Mutating a minibinder against 3-dehydroquinate dehydratase

Target, 3-dehydroquinate dehydratase: MQRRKSTSGKTNHAQESASKASTEALAPRLLVLHGPNLNLLGTREPQIYGSTTLADINLALARRAEAAGVELVSFQSNHEGALIERIHAARAEGVAYIIINPAAYTHTSVALRDALAGVGIPFIEVHLSNVHAREPFRQHSYFSDLAVGVICGLGAEGYSLALEYLLARVASDTA

Starting binder, 63 residues: MTLEEYMEEGLEAARNKDYERLDELFEAMVEAMEEEAGSEEERDEQQEKFAEFMDELDAILYQ

Folding the sequences together gives this model.
Amino acid sequence: MQRRKSTSGKTNHAQESASKASTEALAPRLLVLHGPNLNLLGTREPQIYGSTTLADINLALARRAEAAGVELVSFQSNHEGALIERIHAARAEGVAYIIINPAAYTHTSVALRDALAGVGIPFIEVHLSNVHAREPFRQHSYFSDLAVGVICGLGAEGYSLALEYLLARVASDTA
Amino acid sequence: MTLEEYMEEGLEAARNKDYERLDELFEAMVEAMEEEAGSEEERDEQQEKFAEFMDELDAILYQ
């Protein structure tokens, strides 16, 4: 019995977005990474993840970054390799800080962890739910010991809080 | 058991609210992912299947 198996699908990268910063050459740059299946936010399990869509999150972050004069790019993929390659590109682009929600890869991806460690870009780990109040296996993260900090359990606001922290640091770095 | 078999048992454990079994199966799944993948392509496929499993698990546990 032979069934053709097509597993080479890749997430459409048209979801990458950027804020409109006013100073092109010298504006600090932030990257927001969203792991697998976060593109489905707002359609499933609202009691855990709320009703906010990924587009809502990305728009709010982009507007806030634009108001601060900071470039922000967001990127989502279901594919580990695509996330890794995006992290590698971030170094060449001069990204100063990353916000990452690794989603399911939190618990399994040494490769994604190693990519973040290898580029040396400081990052904040975000989770929509409080992973410490759920099943015990969700408490283990390949990212938390490398992250600048971890925000969990605050829903979509966790992203906004991470951004506020990073905006303050970017301002301090230029002072 | 294979990764796929562990995931099937994990979904059944979730339906039965057998959280202790689910935790045991999660550890077995991680070990199976490390043992079964021979190539980067196979590793990528396993990671994507695991992500799908986690979504399905949430649908069962938090419906």

The site combined target helix residues, including Ala104, Tyr105, Thr108 and Phe137, with loop residues such as Pro36, Asn37, His79 and Arg134. The binder met it with its second and third helices. All structures and binding effects described here, however plausible, were computed rather than measured. Each round mutated the template, meaning the best binder so far, and was compared with it.

Round 1 tried Glu45Ile, which left the score essentially unchanged. Neither side chain at this third-helix position made steady contact with the target, so trading a charge for a branched hydrocarbon probably had little to act on. The starting design remained the template.

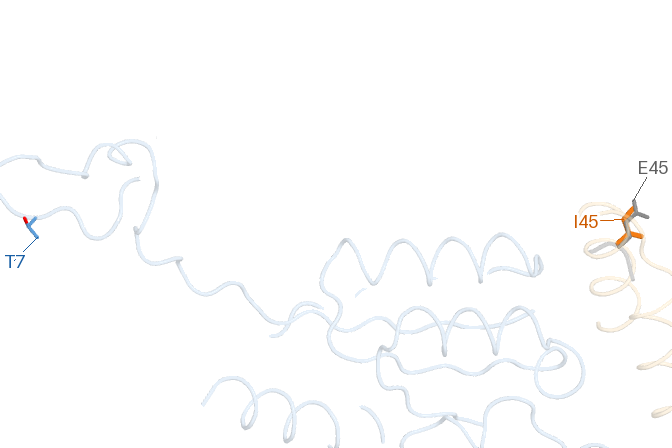
Glu45Ile with target Thr7; in the close-ups, the old side chain is gray, the new one orange and target residues blue. Here and below, any dashes link polar atoms that lie close in one sampled model; some don't hold up in repeat predictions, and the text doesn't count them.

In round 2, Asp55Glu scored level with the template. Asp55, on the third helix, had packed against target Asn37 and hydrogen bonded to it. The longer glutamate kept the packing but exchanged the hydrogen bond for a salt bridge to target Arg44. The trade appeared even, and it was not kept.

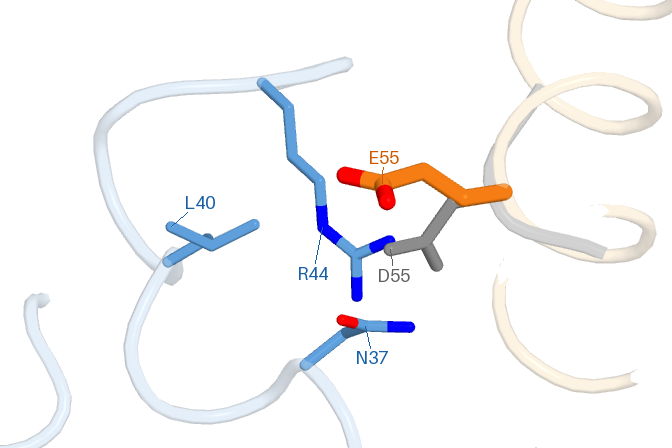
Asp55Glu with target Asn37, Leu40 and Arg44.

Round 3 combined Asp44Glu + Tyr62Asp, and the pair was superior by the score. Position 44 stayed near the like charge of target Glu80. At the end of the third helix, Tyr62 had lain against target Ile48, Arg134 and Glu135, with hydrogen bonds to Glu135 and, through the backbone, to target Gln47. Asp62 instead formed a salt bridge with Arg134, and packed and hydrogen bonded with target Tyr49. Binder Asp58 lost its links to those same two residues, and binder Asp55 its hydrogen bond to target Asn37. This round alone could not apportion the gain, and both mutations entered the template.

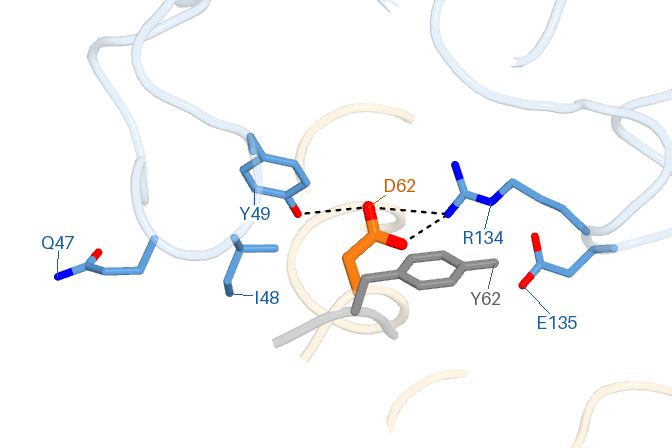
Tyr62Asp with target Gln47, Ile48, Tyr49, Arg134 and Glu135.

Asp55Asn, in round 4, made no real difference and was set aside. In the new template, Asp55 formed a salt bridge with target Arg44. The neutral amide replaced this with a hydrogen bond and still rested on target Asn37, suggesting that the charge was dispensable.

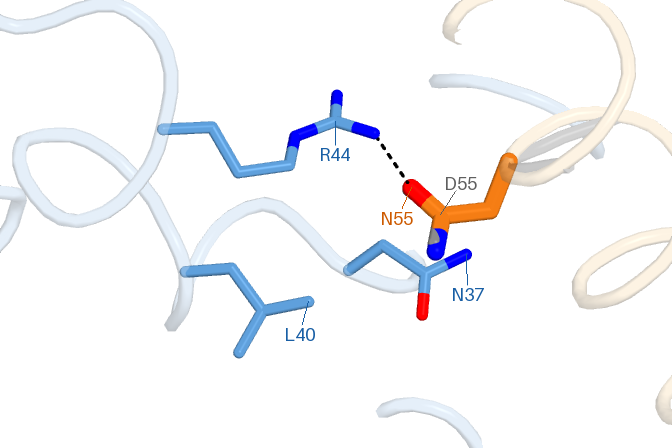
Asp55Asn with target Asn37, Leu40 and Arg44.

Round 5 introduced Asp23Tyr + Arg43Tyr + Met54Gln + Asp58Tyr, a set that proved far inferior by the score. The complex could not be modelled with confidence. In the template, Asp23 had touched target Pro136, Met54 had packed on target Ala104 and Phe137, and Arg43 and Asp58 had paired with target Glu80 and Arg138, respectively. Removing two salt bridges, adding three rings and making a nonpolar contact polar could each have hurt. All four were discarded.

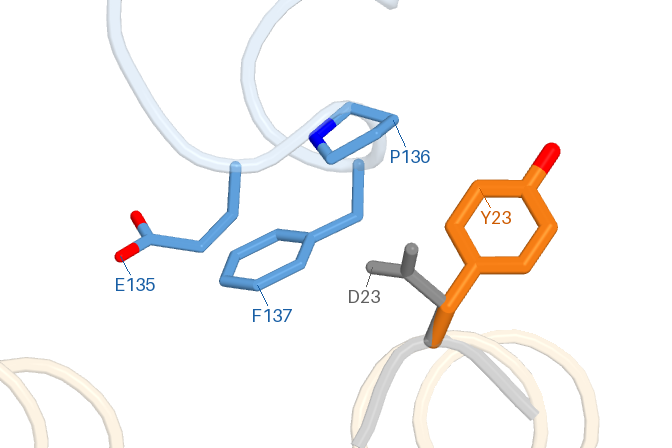
Asp23Tyr, laid onto the template's pose, with target Glu135, Pro136 and Phe137.

With Met54Trp in round 6, the score held steady. The indole kept methionine's contacts with target Ala104 and Phe137 and also reached His107 and Arg138. Elsewhere, binder Asp23 lost its packing on target Pro136, binder Glu34 lost a hydrogen bond to target Tyr142, and binder Asp62 shifted its packing from target Tyr49 to Ile48. Those changes may have offset the wider contact, and methionine stayed.

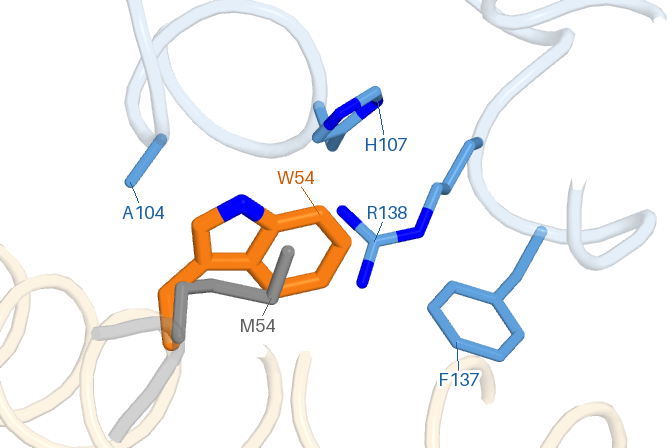
Met54Trp with target Ala104, His107, Phe137 and Arg138.

The Phe26Tyr + Ala51Leu variant of round 7 was inferior by the score and was dropped. Its position on the target was uncertain. Phe26, on the second helix, had packed against target His107 and Phe137, while Ala51, on the third, had sat on target Pro36 with a backbone hydrogen bond to Asn37. A hydroxyl in a packed spot or a leucine too large for its space could have been responsible.

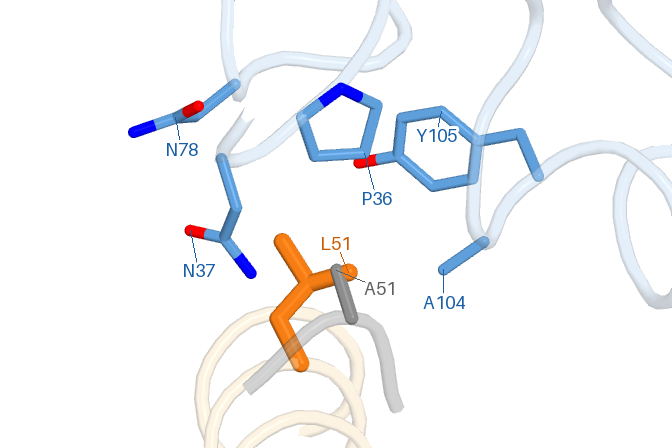
Ala51Leu with target Pro36, Asn37, Asn78, Ala104 and Tyr105.

Round 8 tested Ala51Val, and the score rated it superior. Valine kept the contact with target Pro36 and added target Tyr105, though the backbone hydrogen bond to Asn37 disappeared. Binder Glu44 was no longer close to the like charge of target Glu80, while binder Glu48 and Asp55 lost packing on target His79 and Asn37, respectively. Two extra methyl groups plausibly filled a small nonpolar gap. Val51 joined the template.

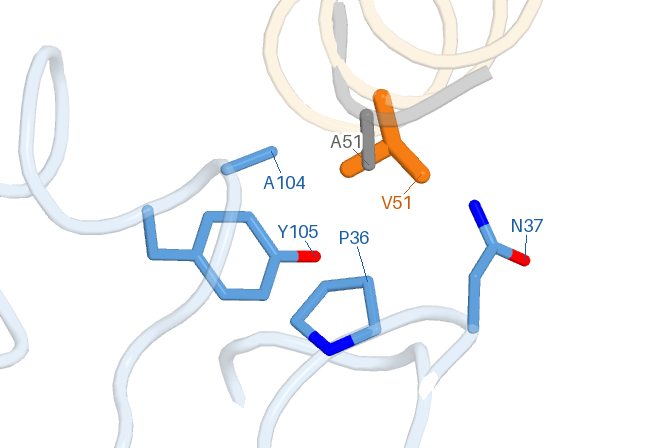
Ala51Val with target Pro36, Asn37, Ala104 and Tyr105.

Round 9 brought Ala59Ile and no appreciable change in score. Alanine had no lasting target contact in this template, and isoleucine only grazed target Arg44. The added bulk apparently found little to pack against and was not retained.

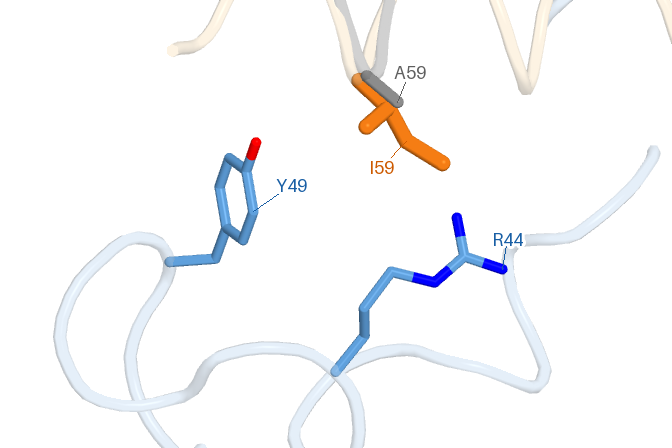
Ala59Ile with target Arg44 and Tyr49.

Asp62Trp followed in round 10 and came out inferior. Tryptophan spread over target Ile48, Tyr49 and Arg134 but could not supply aspartate's salt bridge to Arg134. Although binder Asp58 regained a bridge to that arginine, the result suggested that charge served position 62 better than broad packing. Asp62 remained.

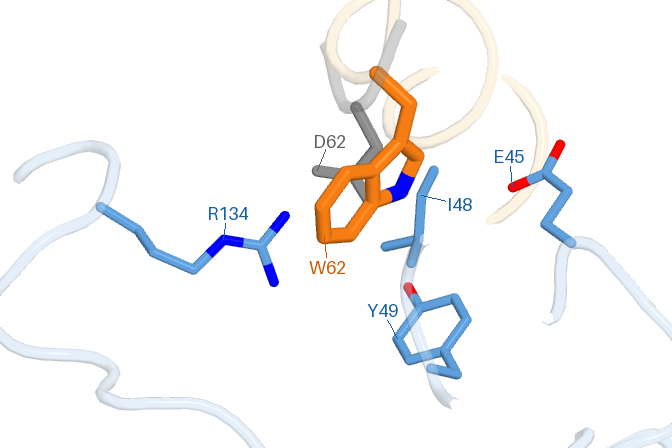
Asp62Trp with target Glu45, Ile48, Tyr49 and Arg134.

In round 11, Asp23Lys was inferior by the score and was rejected. Both side chains merely brushed target Pro136 and Phe137 from the second helix, and binder Tyr19 gained packing on target Glu135. These contacts did not explain the decline, although a positive charge may have been unwelcome near a target segment carrying Arg134 and Arg138.

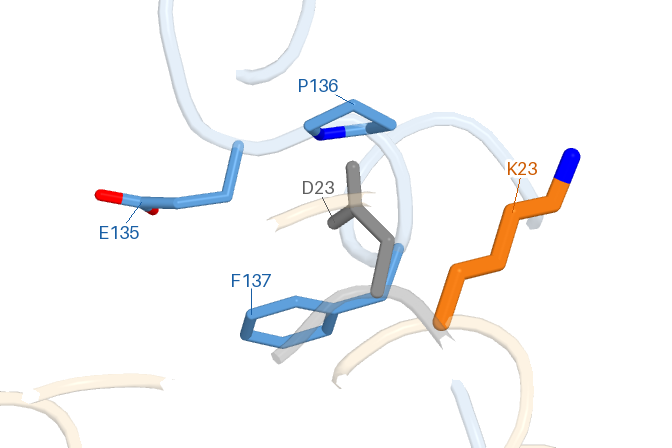
Asp23Lys with target Glu135, Pro136 and Phe137.

Round 12 made Leu61Phe, which the score placed far below the template. Leu61, near the end of the third helix, had fitted against target Glu135 and Phe137. With phenylalanine, no reliable bound arrangement emerged. The rigid, larger ring probably did not fit the space that suited leucine, and Leu61 was kept.

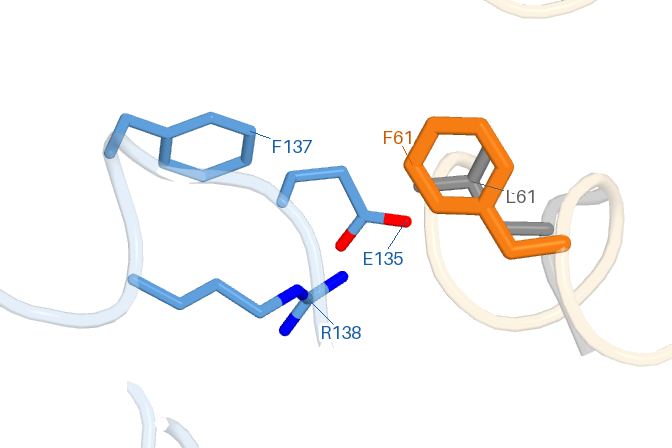
Leu61Phe with target Glu135, Phe137 and Arg138.

Gln47Tyr, the mutation in round 13, was far inferior by the score. Binder Gln47, on the third helix, had packed against target Glu80, Tyr105 and Thr108, hydrogen bonding to both the side chain and backbone of Thr108. The tyrosine variant could not be placed confidently, perhaps because a bulky ring could not reproduce the amide's paired bonds. The template was unchanged.

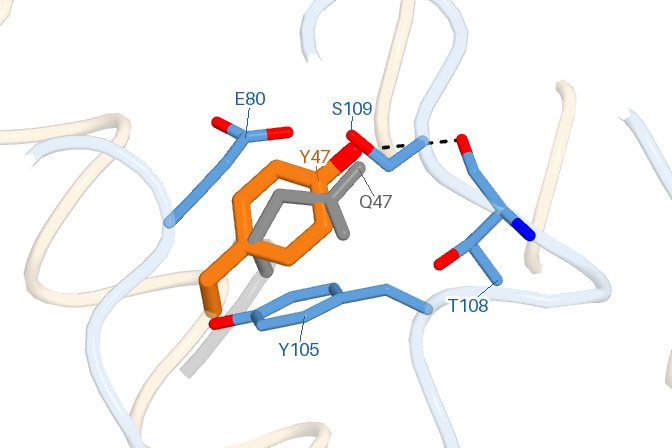
Gln47Tyr with target Glu80, Tyr105, Thr108 and Ser109.

Round 14 tried Asp23Glu, and it was far superior by the score. Where aspartate had only skimmed target Pro136 and Phe137, glutamate packed on both and hydrogen bonded to the Phe137 backbone. One more methylene seemed to bring the carboxylate within reach of a backbone donor, a bond that lysine's amine could not have accepted. Binder Glu34 also gained packing on target Tyr142, while binder Met54 lost contact with Phe137. Glu23 was carried forward.

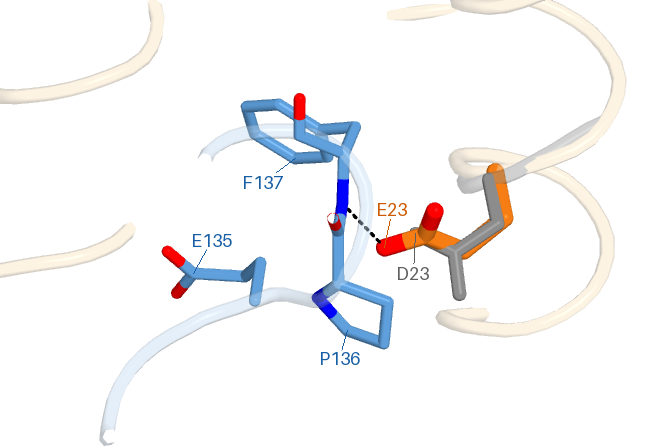
Asp23Glu with target Glu135, Pro136 and Phe137.

In round 15, the reversion Asp62Tyr scored as inferior. Tyrosine recovered its packing on target Ile48, Arg134 and Glu135 and its hydrogen bond to Glu135, but gave up the Tyr49 hydrogen bond and Arg134 salt bridge. Tested alone, it supported the idea that Asp62 had contributed in round 3. Aspartate stayed, having outperformed two aromatic residues.

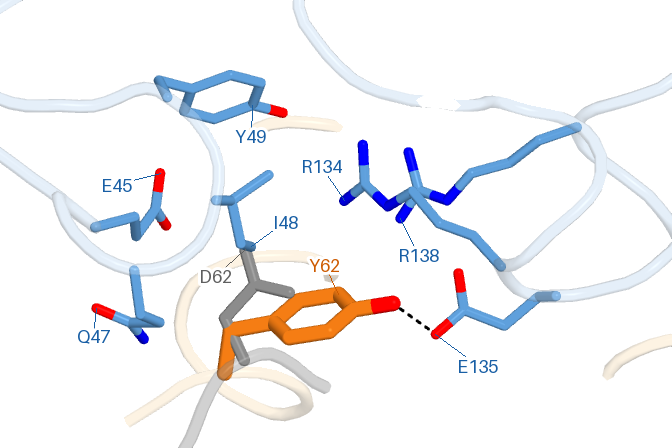
Asp62Tyr with target Glu45, Gln47, Ile48, Tyr49, Arg134, Glu135 and Arg138.

Round 16 examined Asp58Glu, which was inferior to the template and was not adopted. Both acids formed a salt bridge from the third helix to target Arg138, so the contacts offered no explanation. The longer, more flexible chain may have paid more to hold the same interaction.

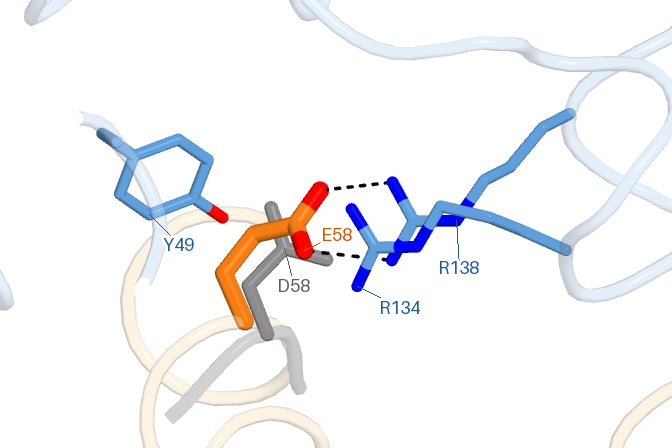
Asp58Glu with target Tyr49, Arg134 and Arg138.

Glu48Gln + Asp55Trp, in round 17, left the score about where it was. Glu48 had scarcely reached target His79, whereas Gln48 hydrogen bonded to target Tyr105 and the Asn78 backbone. Trp55 replaced the salt bridge to target Arg44 with packing on Asn37, Leu40 and Arg44 and a backbone hydrogen bond to Arg44. Binder Asp62 also gained contact with target Glu45. Despite the added contacts, predicted binding did not improve, and neither mutation was taken up in this round.

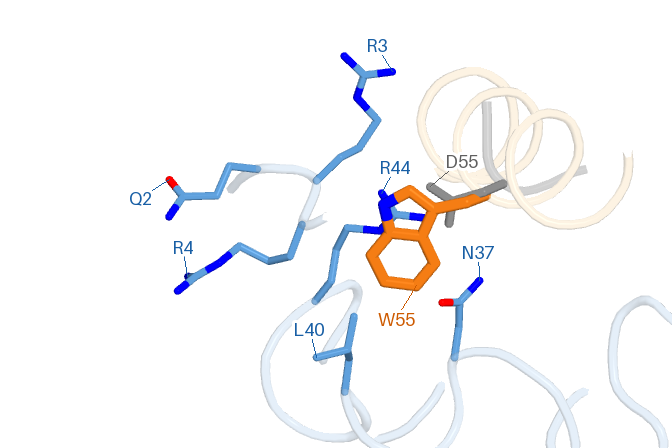
Asp55Trp with target Gln2, Arg3, Arg4, Asn37, Leu40 and Arg44.

Round 18 tested Gln47Leu, and the score judged it far inferior. Leucine still packed on target Glu80 and Tyr105 but lost all contact with Thr108, including both hydrogen bonds. Binder Glu34 also lost its packing on target Tyr142. As leucine is close to glutamine in size, this result and the tyrosine one together pointed to the amide's hydrogen bonding as the likely requirement. Gln47 was retained.

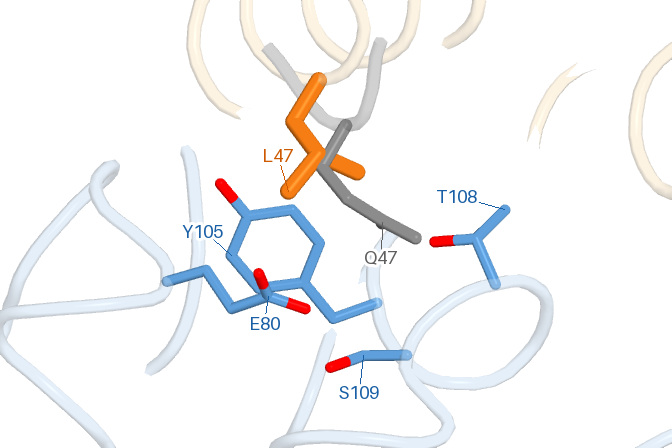
Gln47Leu with target Glu80, Tyr105, Thr108 and Ser109.

Round 19 combined Lys17Arg + Leu22Ile + Glu44Ala + Glu48Gln, which together were superior by the score. Position 17, in a binder loop, had no steady target contact before or after, and Ile22 packed on target Phe137 as leucine had. Ala44 removed an acid that had grazed target Glu80 and Gly81. Gln48 turned a marginal contact with target His79 into hydrogen bonds with His79, Tyr105 and the Asn78 backbone. Those bonds and the removal of negative charge near Glu80 may have helped, but no mutation was isolated, and Gln48 had brought no net gain alongside Trp55. All four were kept.

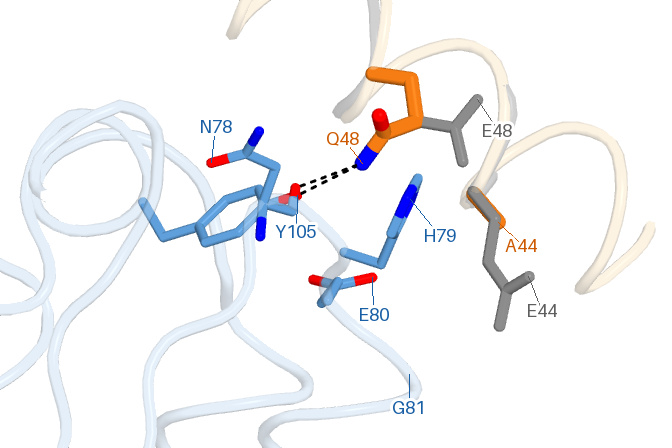
Glu48Gln and Glu44Ala with target Asn78, His79, Glu80, Gly81 and Tyr105.

That variant was the best overall, far superior to the start by the score, with a confidently predicted interface. It carried Lys17Arg + Leu22Ile + Asp23Glu + Asp44Ala + Glu48Gln + Ala51Val + Tyr62Asp.

Final binder: MTLEEYMEEGLEAARNRDYERIEELFEAMVEAMEEEAGSEEERAEQQQKFVEFMDELDAILDQ

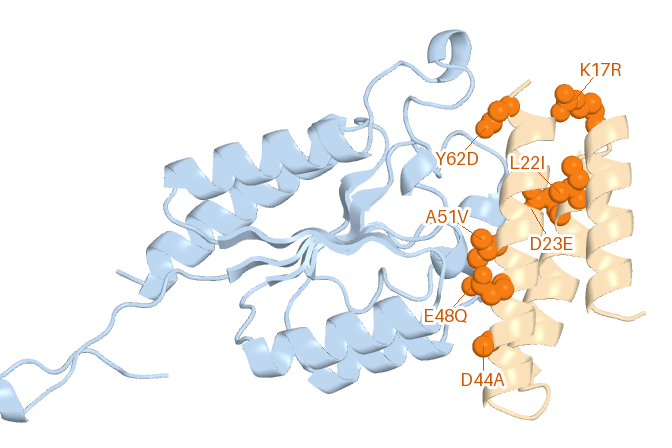
The whole final complex, with the target pale blue, the binder pale orange and side chains that differ from the start as orange spheres.

For this target, the predictions favored a closely fitted nonpolar surface held by a few precise polar bonds. Binder Ile22, Phe26, Leu57 and Leu61 surrounded target Phe137, while binder Met33, Phe50 and Met54 covered the patch at target Ala104 and Thr108. Position 51 did best with a compact branched side chain against target Pro36 and Tyr105.

Among the polar positions, the predictions favored glutamine at binder 47 for its two bonds to target Thr108, glutamate at 23 to reach the target Phe137 backbone, and short aspartates at 58 and 62 to pair with target Arg138 and Arg134. Gln48 and Ala44 were supported only as part of a group. Position 55 tolerated varied side chains, and extra hydrophobic bulk at 45, 54 or 59 earned nothing. The changes to avoid, as modelled, were replacing the amide at 47, placing an aromatic ring at 61 or 62, putting lysine at 23 and lengthening the acid at 58.